Reading an antibody interface with RaiA

The target is the ribosome-associated translation inhibitor RaiA from a Candidatus Woesearchaeota archaeon: MKTDEIKFVGMDLLNDVEKETINKLSTEYFDRIKRALNNLTEMIVITKIYGDTGKPDKRKKYDIHIKASSPNHIFTSTRAADWDIARTMHKACNECLAQIEHKLHTHDQRPKGLTRYPQRRRSHK

The starting binder is an antibody Fv: VH: EVKLVESGGGLVQPGGSLKLSCATSGFTFSDNYMYWVRQNSEKRLEWVAFIWYDGKYKFYADIVKGRFTISRDNAKNTLYLQMSRLKSEDTAMYYCTRNDSNSSTVSGGLFIFADWGQGTLVTVSA VL: DIQMTQTTSSLSASLGDRVTISCRASQDISDSLNWYQQKPDGTVKLLIFYANFLYSGVPSRFSGSGSGTDYSLTISNLEQEDIATYFCQQMQEYSSTFGGGTKLEIL

Here is the predicted structure of the unmutated complex.
Amino acid sequence: MKTDEIKFVGMDLLNDVEKETINKLSTEYFDRIKRALNNLTEMIVITKIYGDTGKPDKRKKYDIHIKASSPNHIFTSTRAADWDIARTMHKACNECLAQIEHKLHTHDQRPKGLTRYPQRRRSHK
Amino acid sequence: EVKLVESGGGLVQPGGSLKLSCATSGFTFSDNYMYWVRQNSEKRLEWVAFIWYDGKYKFYADIVKGRFTISRDNAKNTLYLQMSRLKSEDTAMYYCTRNDSNSSTVSGGLFIFADWGQGTLVTVSA
Amino acid sequence: DIQMTQTTSSLSASLGDRVTISCRASQDISDSLNWYQQKPDGTVKLLIFYANFLYSGVPSRFSGSGSGTDYSLTISNLEQEDIATYFCQQMQEYSSTFGGGTKLEIL
């Protein structure tokens, strides 16, 4: 389990329901990311929370980064931010999968001269 | 208590060889990524080498590639650095470090140097 | 390689002060940044990982902030034991690199 483990940063900031959601989705996406990367050695899920002021009518905003590592590549999904933790996790994992496909297949799928993928600043801006 | 104890440093001539050891205790060594980081006389820190918990993957800084070999003995809880063709710019305090491998909810990932030894000094001079 | 720059090499402050130590990366490192403390006796400890998460056992007067290329370590209510040199380190690439360090002295 060591080389294929999913690691988490920021889980102590989450309540039990949020932790369960992240754990479930991480397991589901791990197999997909592993297949896409082929030689995945580590996946890290980093969760940050913004906008939680303790006000009962204010929603937490989640930022989720995925770091997927192989012996030759590190892929970092950094753009996923949302008010719903499950949707944020889906966005983060799908961004990671898209980056893997773009990087590993760029020479085989030569784009029209410009690399085209959304360029986003850090999610807490 | 996590302990990392480096040894094997010393004075060596340019072109010489030296083998560093890091004896460890207080954690499950075979669960940990292990690293060598050095600090020169100008106090600059440089990552030198890193090895996966099972020894499967090894990585080196460009300036030592081909001259240094990282290895580990999980039965003896010991990390090694074999240094060859030493140069004056290899003079430094060499630290053994580990990441925090067992907490999936606290810290994780490659290159987080959670615990450090006290270092062993390598001096390369004529 | 990604260059990490700590433009302030030495900093003096009084007990109880709040200080901020800056670190700049030559390119976006996506919060893949750690902070370390090296005591005068050479002992090194991890303080902050992934830009703003406090490592276990580190006093809460330490905090990290920043994004993109610009990061900071803030130490509030300085204590005598905070006399040390502070280093940032990027882990965005396998060729991980450190800043040059900021030496903190207490007046």
């Amino acid at each position: 389990m060591k080389t294929d483990e999913i690691k988490f940063v920021g889980m102590d900031l989450l309540n039990d329901v949020e932790k369960e959601t992240i754990n479930k989705l991480s397991t589901e996406y791990f197999d997909r990311i592993k297949r896409a990367l082929n030689n995945l050695t580590e996946m890290i899920v980093i969760t940050k929370i913004y906008g939680d002021t303790g006000k009962p009518d204010k929603r937490k905003k989640y930022d989720i980064h995925i770091k997927a590592s192989s012996p030759n590549h590190i892929f970092t999904s950094t753009r996923a931010a949302d008010w719903d933790i499950a949707r944020t996790m889906h966005k983060a994992c799908n961004e990671c999968l898209a980056q893997i496909e773009h990087k590993l297949h760029t020479h085989d799928q030569r784009p029209k001269g410009l690399t085209r993928y959304p360029q986003r600043r850090r999610s807490h801006k | 208590e996590v302990k990392l104890v480096e040894s094997g440093g010393g004075l060596v001539q340019p072109g010489g060889s030296l083998k560093l050891s890091c004896a460890t205790s207080g954690f499950t060594f075979s669960d940990n990524y292990m690293y060598w980081v050095r600090q020169n006389s100008e106090k600059r820190l440089e990552w030198v080498a890193f090895i996966w918990y099972d020894g499967k993957y090894k990585f080196y800084a460009d300036i030592v590639k081909g001259r240094f070999t990282i290895s580990r003995d999980n039965a003896k809880n010991t990390l090694y650095l074999q240094m060859s063709r030493l140069k004056s710019e290899d003079t430094a305090m060499y630290y053994c470090t580990r990441n925090d491998s067992n907490s999936s909810t606290v810290s994780g990932g490659l290159f987080i140097f959670a615990d450090w030894g006290q270092g062993t000094l390598v001096t390369v001079s004529a | 390689d990604i260059q990490m720059t700590q433009t302030t090499s030495s900093l003096s402050a009084s007990l109880g002060d709040r200080v901020t130590i800056s670190c700049r990366a030559s390119q976006d490192i996506s919060d893949s940044l750690n902070w370390y403390q090296q005591k005068p006796d050479g002992t090194v400890k991890l303080l902050i990982f992934y830009a703003n998460f406090l490592y276990s056992g580190v006093p809460s007067r330490f905090s990290g902030s920043g994004s993109g290329t610009d990061y900071s370590l803030t130490i509030s209510n300085l204590e005598q034991e905070d006399i040390a040199t502070y280093f940032c380190q990027q882990m965005q690439e396998y060729s991980s690199t450190f800043g040059g360090g900021t030496k903190l002295e207490i007046l």

The Fv sits across the target's strands. Its light chain covers V9, I46, K48, H65 and K67, while its heavy chain reaches T41 and the loop residue P71. Binder residues are labelled heavy or light and numbered sequentially along each chain; unlabelled residues are the target's. The structures and binding effects, however believable, are computed rather than measured. Each variant is built on the incumbent, the best design so far.

1. Heavy S103->P + heavy V106->N + light M91->N + light Q92->N. Heavy S103 has no steady contact, heavy V106 brushes F8 and V9, light M91's backbone hydrogen-bonds to K67, and light Q92 grazes I74 and T76. Introducing these mutations raises predicted affinity, making this the incumbent. The mutated residues' contacts change little, but the pose shifts: heavy L110's backbone now bonds to E42, and light S32 to K67. Those bonds may explain the gain.

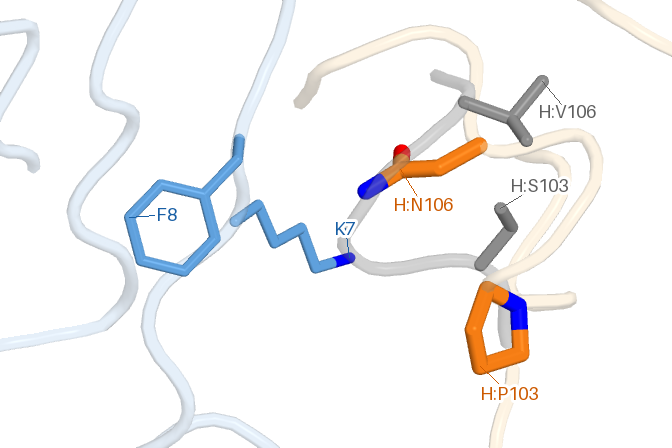
Heavy V106->N and S103->P near K7 and F8, with the old binder laid onto the new pose, old side chains gray, new ones orange and target residues blue. In every panel, a dashed line is a polar contact in that particular model; the text counts only contacts that most of the models share.

2. Heavy Y57->F + heavy G108->A + light S32->T + light F49->K. In order, the old residues pack on P71, skim V9 and I44, hydrogen-bond to K67, and rest on V9. The modeled complex suggests much looser binding. No reliable pose emerges, though burying a charged lysine against greasy V9 is a plausible cost.

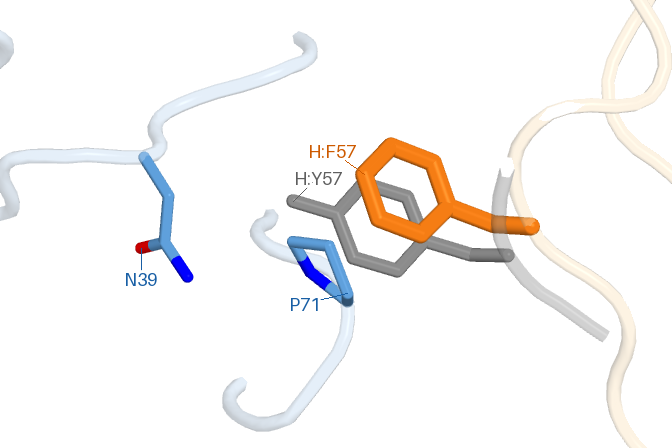
Heavy Y57->F with N39 and P71.

3. Heavy W52->K + heavy S104->N. The tryptophan packs on T3 and T41; the serine has no lasting partner. If this pair is introduced, binding is expected to improve greatly, and it becomes the incumbent. Heavy K52 only grazes L40 and heavy N104 stays free. Heavy F59 loses its packing on P71, but N72 gains a hydrogen bond from heavy Y57 and packing from light Y94. Removing the bulky ring may let these neighbours settle.

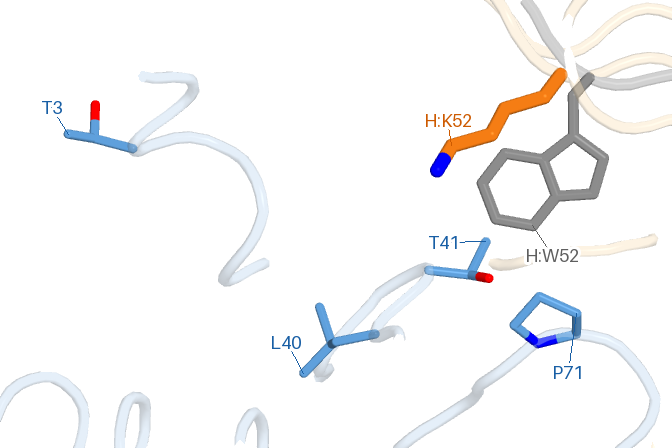
Heavy W52->K with T3, L40, T41 and P71.

4. Heavy Y53->W + heavy N106->K + light N52->W + light Y94->T. Heavy Y53 packs on K2, heavy N106 brushes F8 and V9, and light N52 grazes K48. Light Y94 bonds to the S70 backbone and covers S70 to N72 and I74. Introducing this set sharply lowers predicted affinity. The pose is uncertain; threonine may be too short to reach S70, or the tryptophans too bulky.

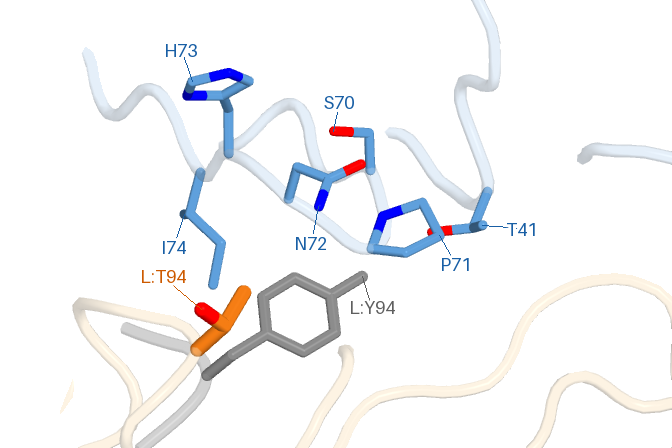
Light Y94->T with T41 and S70 through I74.

5. Heavy Y53->G + heavy F59->N + light F53->L + light N91->R. Heavy Y53 lies on K2, heavy F59 skims N72, light F53 covers V9, G10, I46 and K48, and light N91's backbone bonds to K67. The model suggests far looser binding and cannot place the Fv with confidence. Stripping three aromatic rings and putting a positive charge near K67 could both hurt.

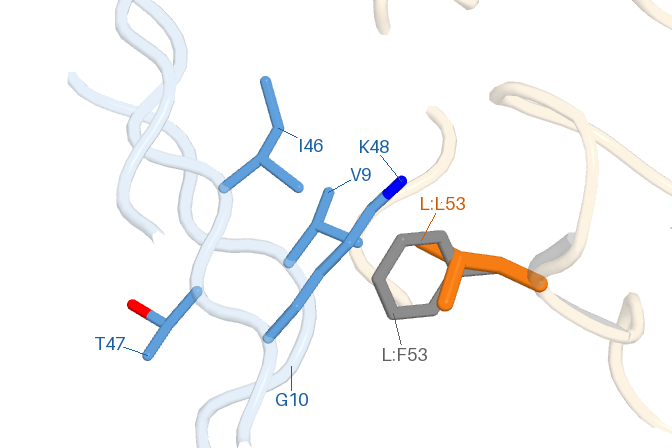
Light F53->L with V9, G10 and I46 to K48, the variant laid onto the earlier pose.

6. Heavy Y33->T + heavy Y53->H + heavy L110->V + light Y94->F. Heavy Y33 and L110 both pack on T41 and hydrogen-bond at T41 and E42 respectively. Heavy Y53 meets K2, and light Y94 holds the S70 loop. With these mutations, binding is expected to weaken severely. Heavy T33 and H53 lose steady contact, and heavy V110 only skims E42 and S69. Light F94 still packs on P71 and I74 but has no hydroxyl for S70. Heavy D31's salt bridge to K2 and heavy Y57's bond to N72 also go. The accumulated losses probably explain the drop.

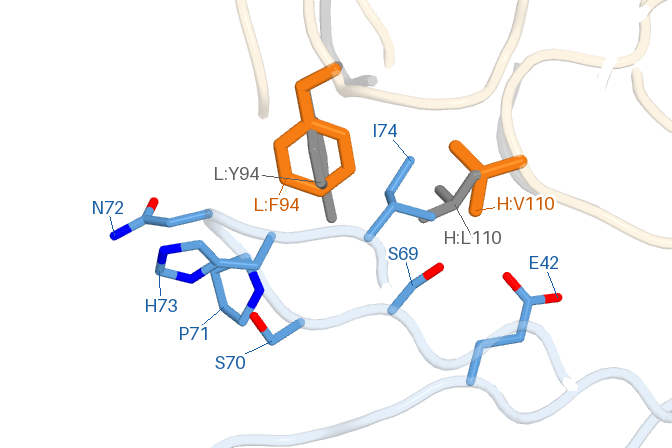
Light Y94->F and heavy L110->V with E42 and S69 through I74.

7. Heavy Y57->M + light S30->T + light F53->W + light N92->L. Heavy Y57 packs on P71 and bonds to N72, light S30 touches T76, light F53 covers the V9 and I46 patch, and light N92 grazes K67, I74 and T76. Introducing these greatly lowers computed affinity, with no dependable pose. Methionine cannot replace tyrosine's hydroxyl, and tryptophan may overfill the patch.

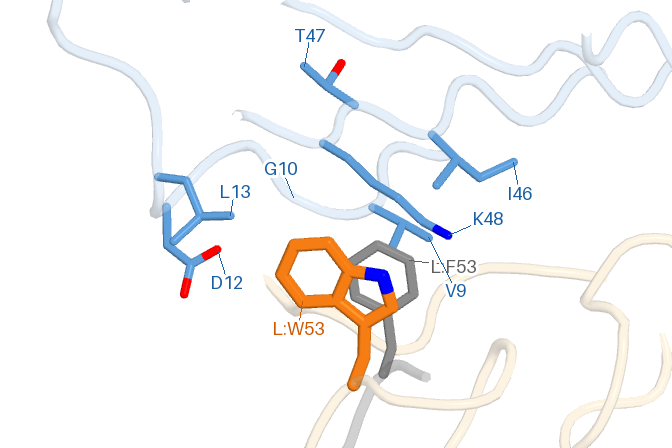
Light F53->W with V9, G10, D12, L13 and I46 to K48.

8. Heavy F111->G + light Y55->L + light E93->S + light Y94->N. The first two lack steady contacts, light E93 brushes I74, and light Y94 bonds to and packs on the S70 loop. The modeled complex suggests tighter binding, so all four are carried forward. Light N94 bonds to the backbones of both S70 and P71, a job that suits a small amide. Heavy Y33 trades its T41 bond for bonding and packing with E42, heavy K52 settles on T41, and heavy Y57 loses its N72 bond. The new polar contacts may help, but no mutation is isolated.

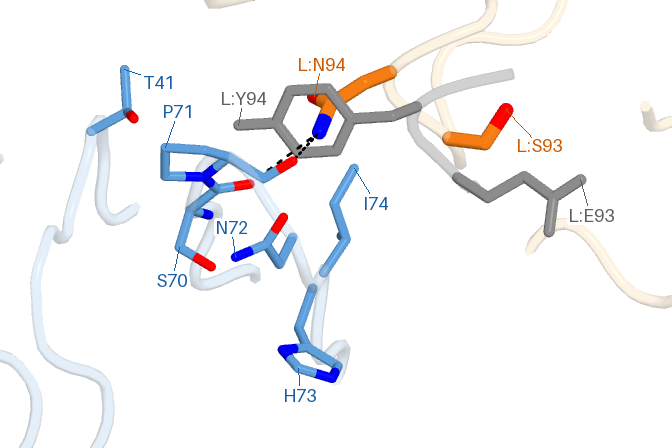
Light Y94->N and E93->S with T41 and S70 through I74.

9. Heavy S101->Y + heavy L110->A + light F53->Y + light N94->G. Heavy S101 skims D4 and K7, heavy L110 packs on T41 and E42, light F53 covers V9 and I46, and light N94 holds the S70 and P71 backbone. If these are introduced, predicted binding weakens drastically. The pose is unresolved, but alanine would give up packing and glycine has no side chain to offer the loop.

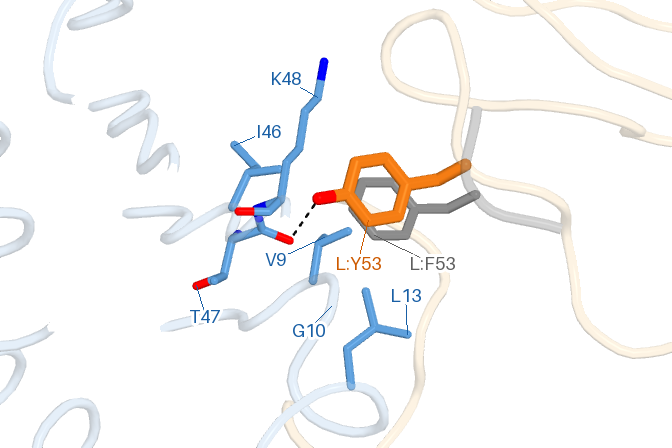
Light F53->Y with V9, G10, L13 and I46 to K48.

10. Heavy D31->E + light D31->Y + light Y50->T + light N94->G. Heavy D31 is now free, whereas light D31 forms a salt bridge with K48 and touches H65. Light Y50 packs on I46, K48 and H65 and bonds to H65; light N94 bonds to the loop. Introducing this combination cuts predicted affinity steeply and leaves no trustworthy pose. Losing both the countercharge and the ring beside K48 is a likely contributor.

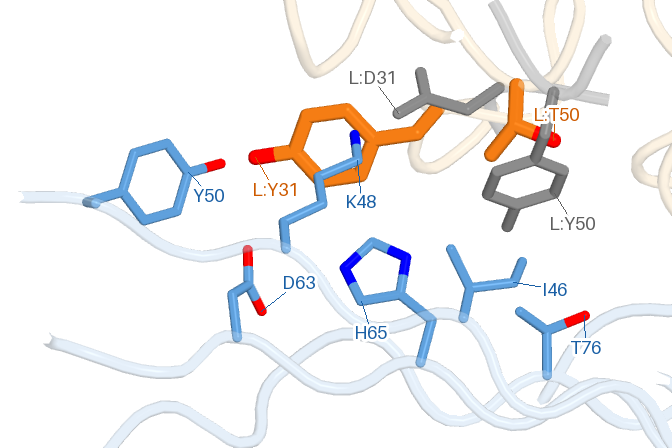
Light Y50->T and D31->Y with the target's I46, K48, Y50, D63, H65 and T76.

11. Heavy T105->N + light Y50->L + light N91->T + light N94->Y. Heavy T105 and light N91 bond through their backbones to K7 and K67 respectively, light Y50 meets I46, K48 and H65, and light N94 holds S70 and P71. The model suggests essentially unchanged binding, so the incumbent stays. In a shifted pose, heavy N105 bonds to G10 and D12, and heavy N104 to G10 and M11. Light L50 packs on V9 and I46, light Y94 bonds to S70, and light T91 comes free. These contacts seem to offset losses that include the heavy chain's backbone bonds to K7.

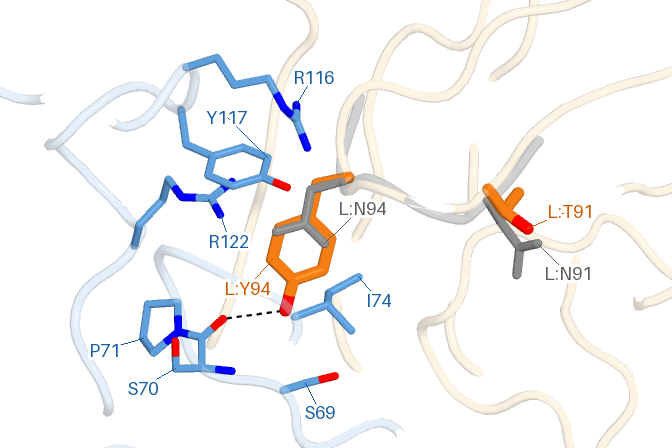
Light N94->Y and N91->T with S69 to P71, I74, R116, Y117 and R122, the old binder laid onto the new pose.

12. Heavy Y57->H + heavy N104->W + heavy T105->V + heavy G108->A. These residues respectively pack on P71, brush F8, bond through the backbone to K7, and skim K7 and V9. With them replaced, binding is expected to weaken. Heavy W104 packs on F8 and heavy V105 pairs with the backbone of G10 and M11, but heavy H57 and A108 make no steady contact. Heavy D100 and N102 release K7. That exchange resembles variant 11, so losing P71 or adding bulk at heavy 108 may tip the balance.

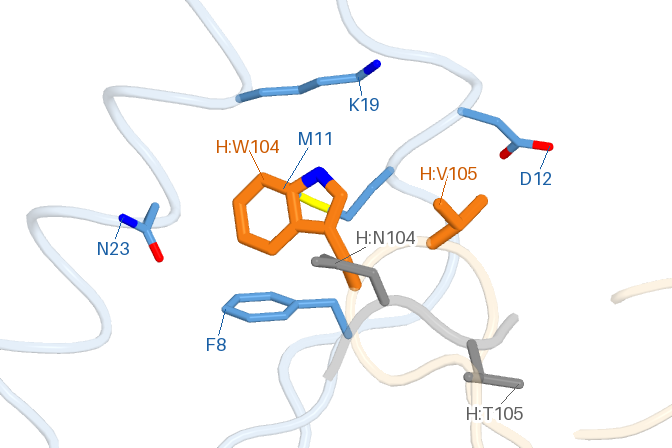
Heavy T105->V and N104->W with F8, M11, D12, K19 and N23, the old binder laid onto the new pose.

13. Heavy D31->N + heavy N106->V + heavy G108->T + light N94->Y. Heavy D31 is free, heavy N106 and G108 lightly touch V9 and its neighbours, and light N94 bonds to S70 and P71. Introducing these lowers modeled affinity by a wide margin. Heavy V106 packs on V9 and light Y94 holds the loop, but heavy Y33 leaves E42 and heavy K52 leaves T41. Variant 11 tolerates light Y94, so suspicion falls more on heavy T108, which may distort its loop.

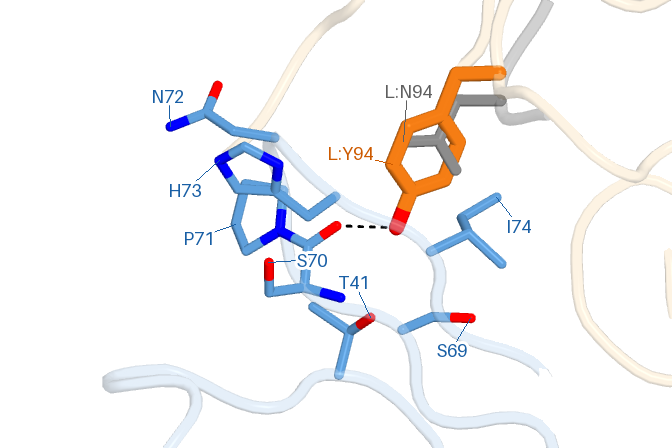
Light N94->Y with T41 and S69 through I74.

14. Heavy K52->A + heavy G108->R + heavy G109->H + light F53->L. Heavy K52 packs on T41, the glycines skim K7, V9, E42 and I44 between them, and light F53 covers the V9 and I46 patch. The prediction is much looser binding, without a settled pose. Large side chains may not fit where the glycines run along the strands.

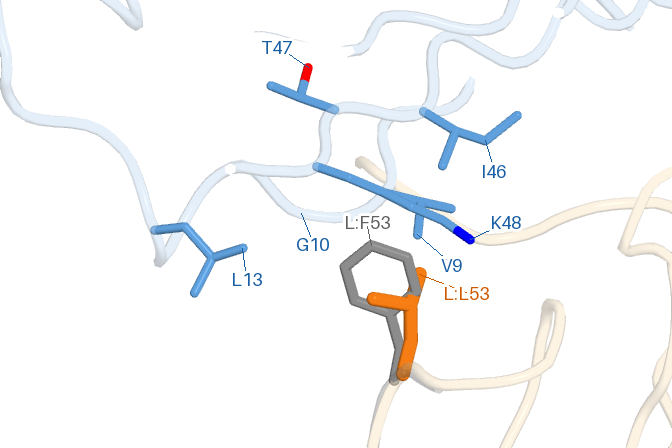
Light F53->L with V9, G10, L13 and I46 to K48, the variant laid onto the earlier pose.

15. Heavy P103->R + heavy N106->T + heavy G109->A + light N94->H. Heavy P103 now packs on F8 and pairs with its backbone, heavy N106 and G109 touch only lightly, and light N94 bonds to S70 and P71. If these are introduced, computed binding weakens greatly. Heavy R103 merely grazes D4 and E5, and light H94 keeps the S70 bond but not the P71 bond. Heavy Y33 and K52 lose their partners. Releasing F8 and E42 together is a plausible cause.

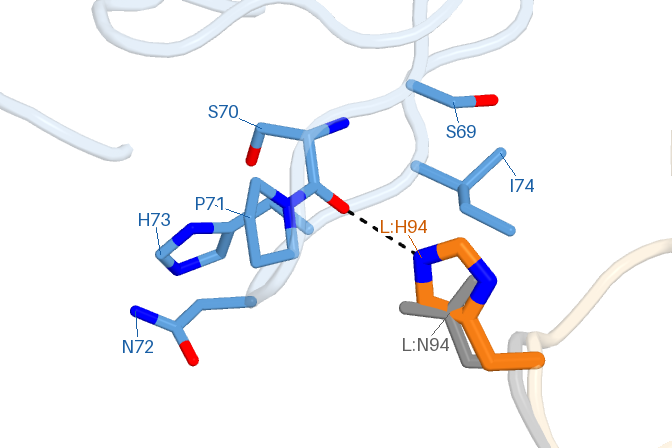
Light N94->H with S69 through I74.

16. Heavy D31->Y + heavy Y53->W + heavy F59->M + heavy P103->V. Heavy D31 is free, heavy Y53 brushes D4 and E5, heavy F59 packs on P71, and heavy P103 holds F8. Introducing these sharply reduces predicted affinity. Heavy Y31 grazes K2, heavy W53 has no steady partner, and heavy M59 only skims P71. Heavy V103 packs on F8 without the backbone bond, and heavy T105 releases K7. Proline's rigidity may be what aligns this loop.

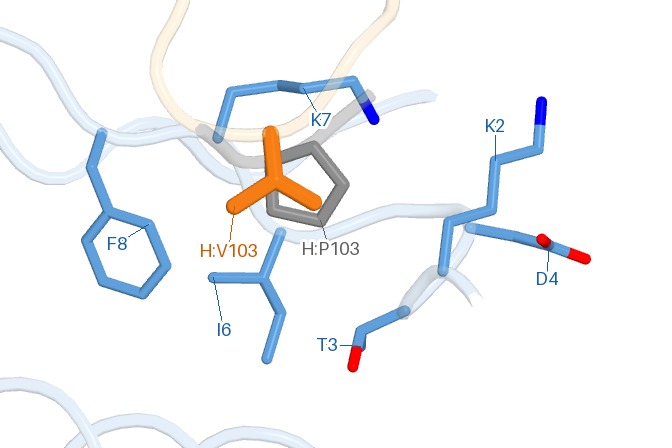
Heavy P103->V with K2 to D4 and I6 to F8.

The best design is variant 8, which also carries the mutations of variants 1 and 3 and is predicted to bind far better than the start: VH: EVKLVESGGGLVQPGGSLKLSCATSGFTFSDNYMYWVRQNSEKRLEWVAFIKYDGKYKFYADIVKGRFTISRDNAKNTLYLQMSRLKSEDTAMYYCTRNDSNPNTNSGGLGIFADWGQGTLVTVSA VL: DIQMTQTTSSLSASLGDRVTISCRASQDISDSLNWYQQKPDGTVKLLIFYANFLLSGVPSRFSGSGSGTDYSLTISNLEQEDIATYFCQQNNSNSSTFGGGTKLEIL

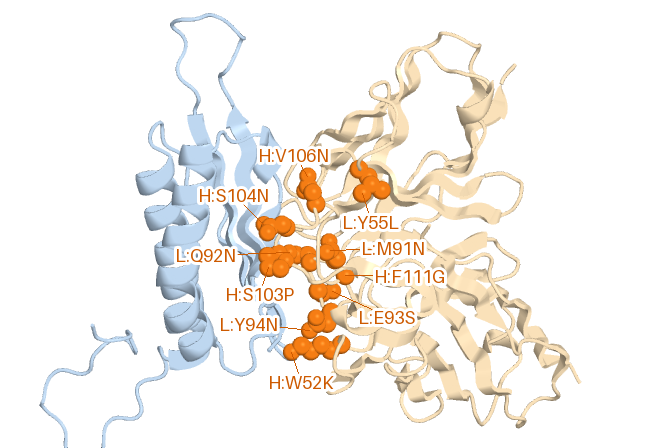
The final complex, target pale blue and binder pale orange, with side chains that differ from the start as orange spheres.

What does RaiA want from a binder? Since mutations always come in groups, the preferences are inferences. The predictions favor a heavy CDR3 that offers backbone hydrogen bonds to K7 and F8 through heavy D100, N102, P103 and T105, with proline at 103 and glycines at 108 and 109. At T41 and E42 they favor heavy Y33, L110 and a slender K52. The S70 loop suits aromatic packing from heavy Y57 and F59, plus a hydrogen-bond donor at light 94, asparagine in the best design.

On the light side, the predictions favor hydrophobic cover for V9 and I46 from light F49, Y50 and F53, although leucine at light 50 is tolerated in one combination. K48 suits the acidic light D31, and K67 takes hydrogen bonds from light S32 and the backbone of light N91. They argue against replacing light F53, shortening heavy L110, enlarging the two heavy glycines, removing the donor at light 94, or placing positive charge against V9 or K67.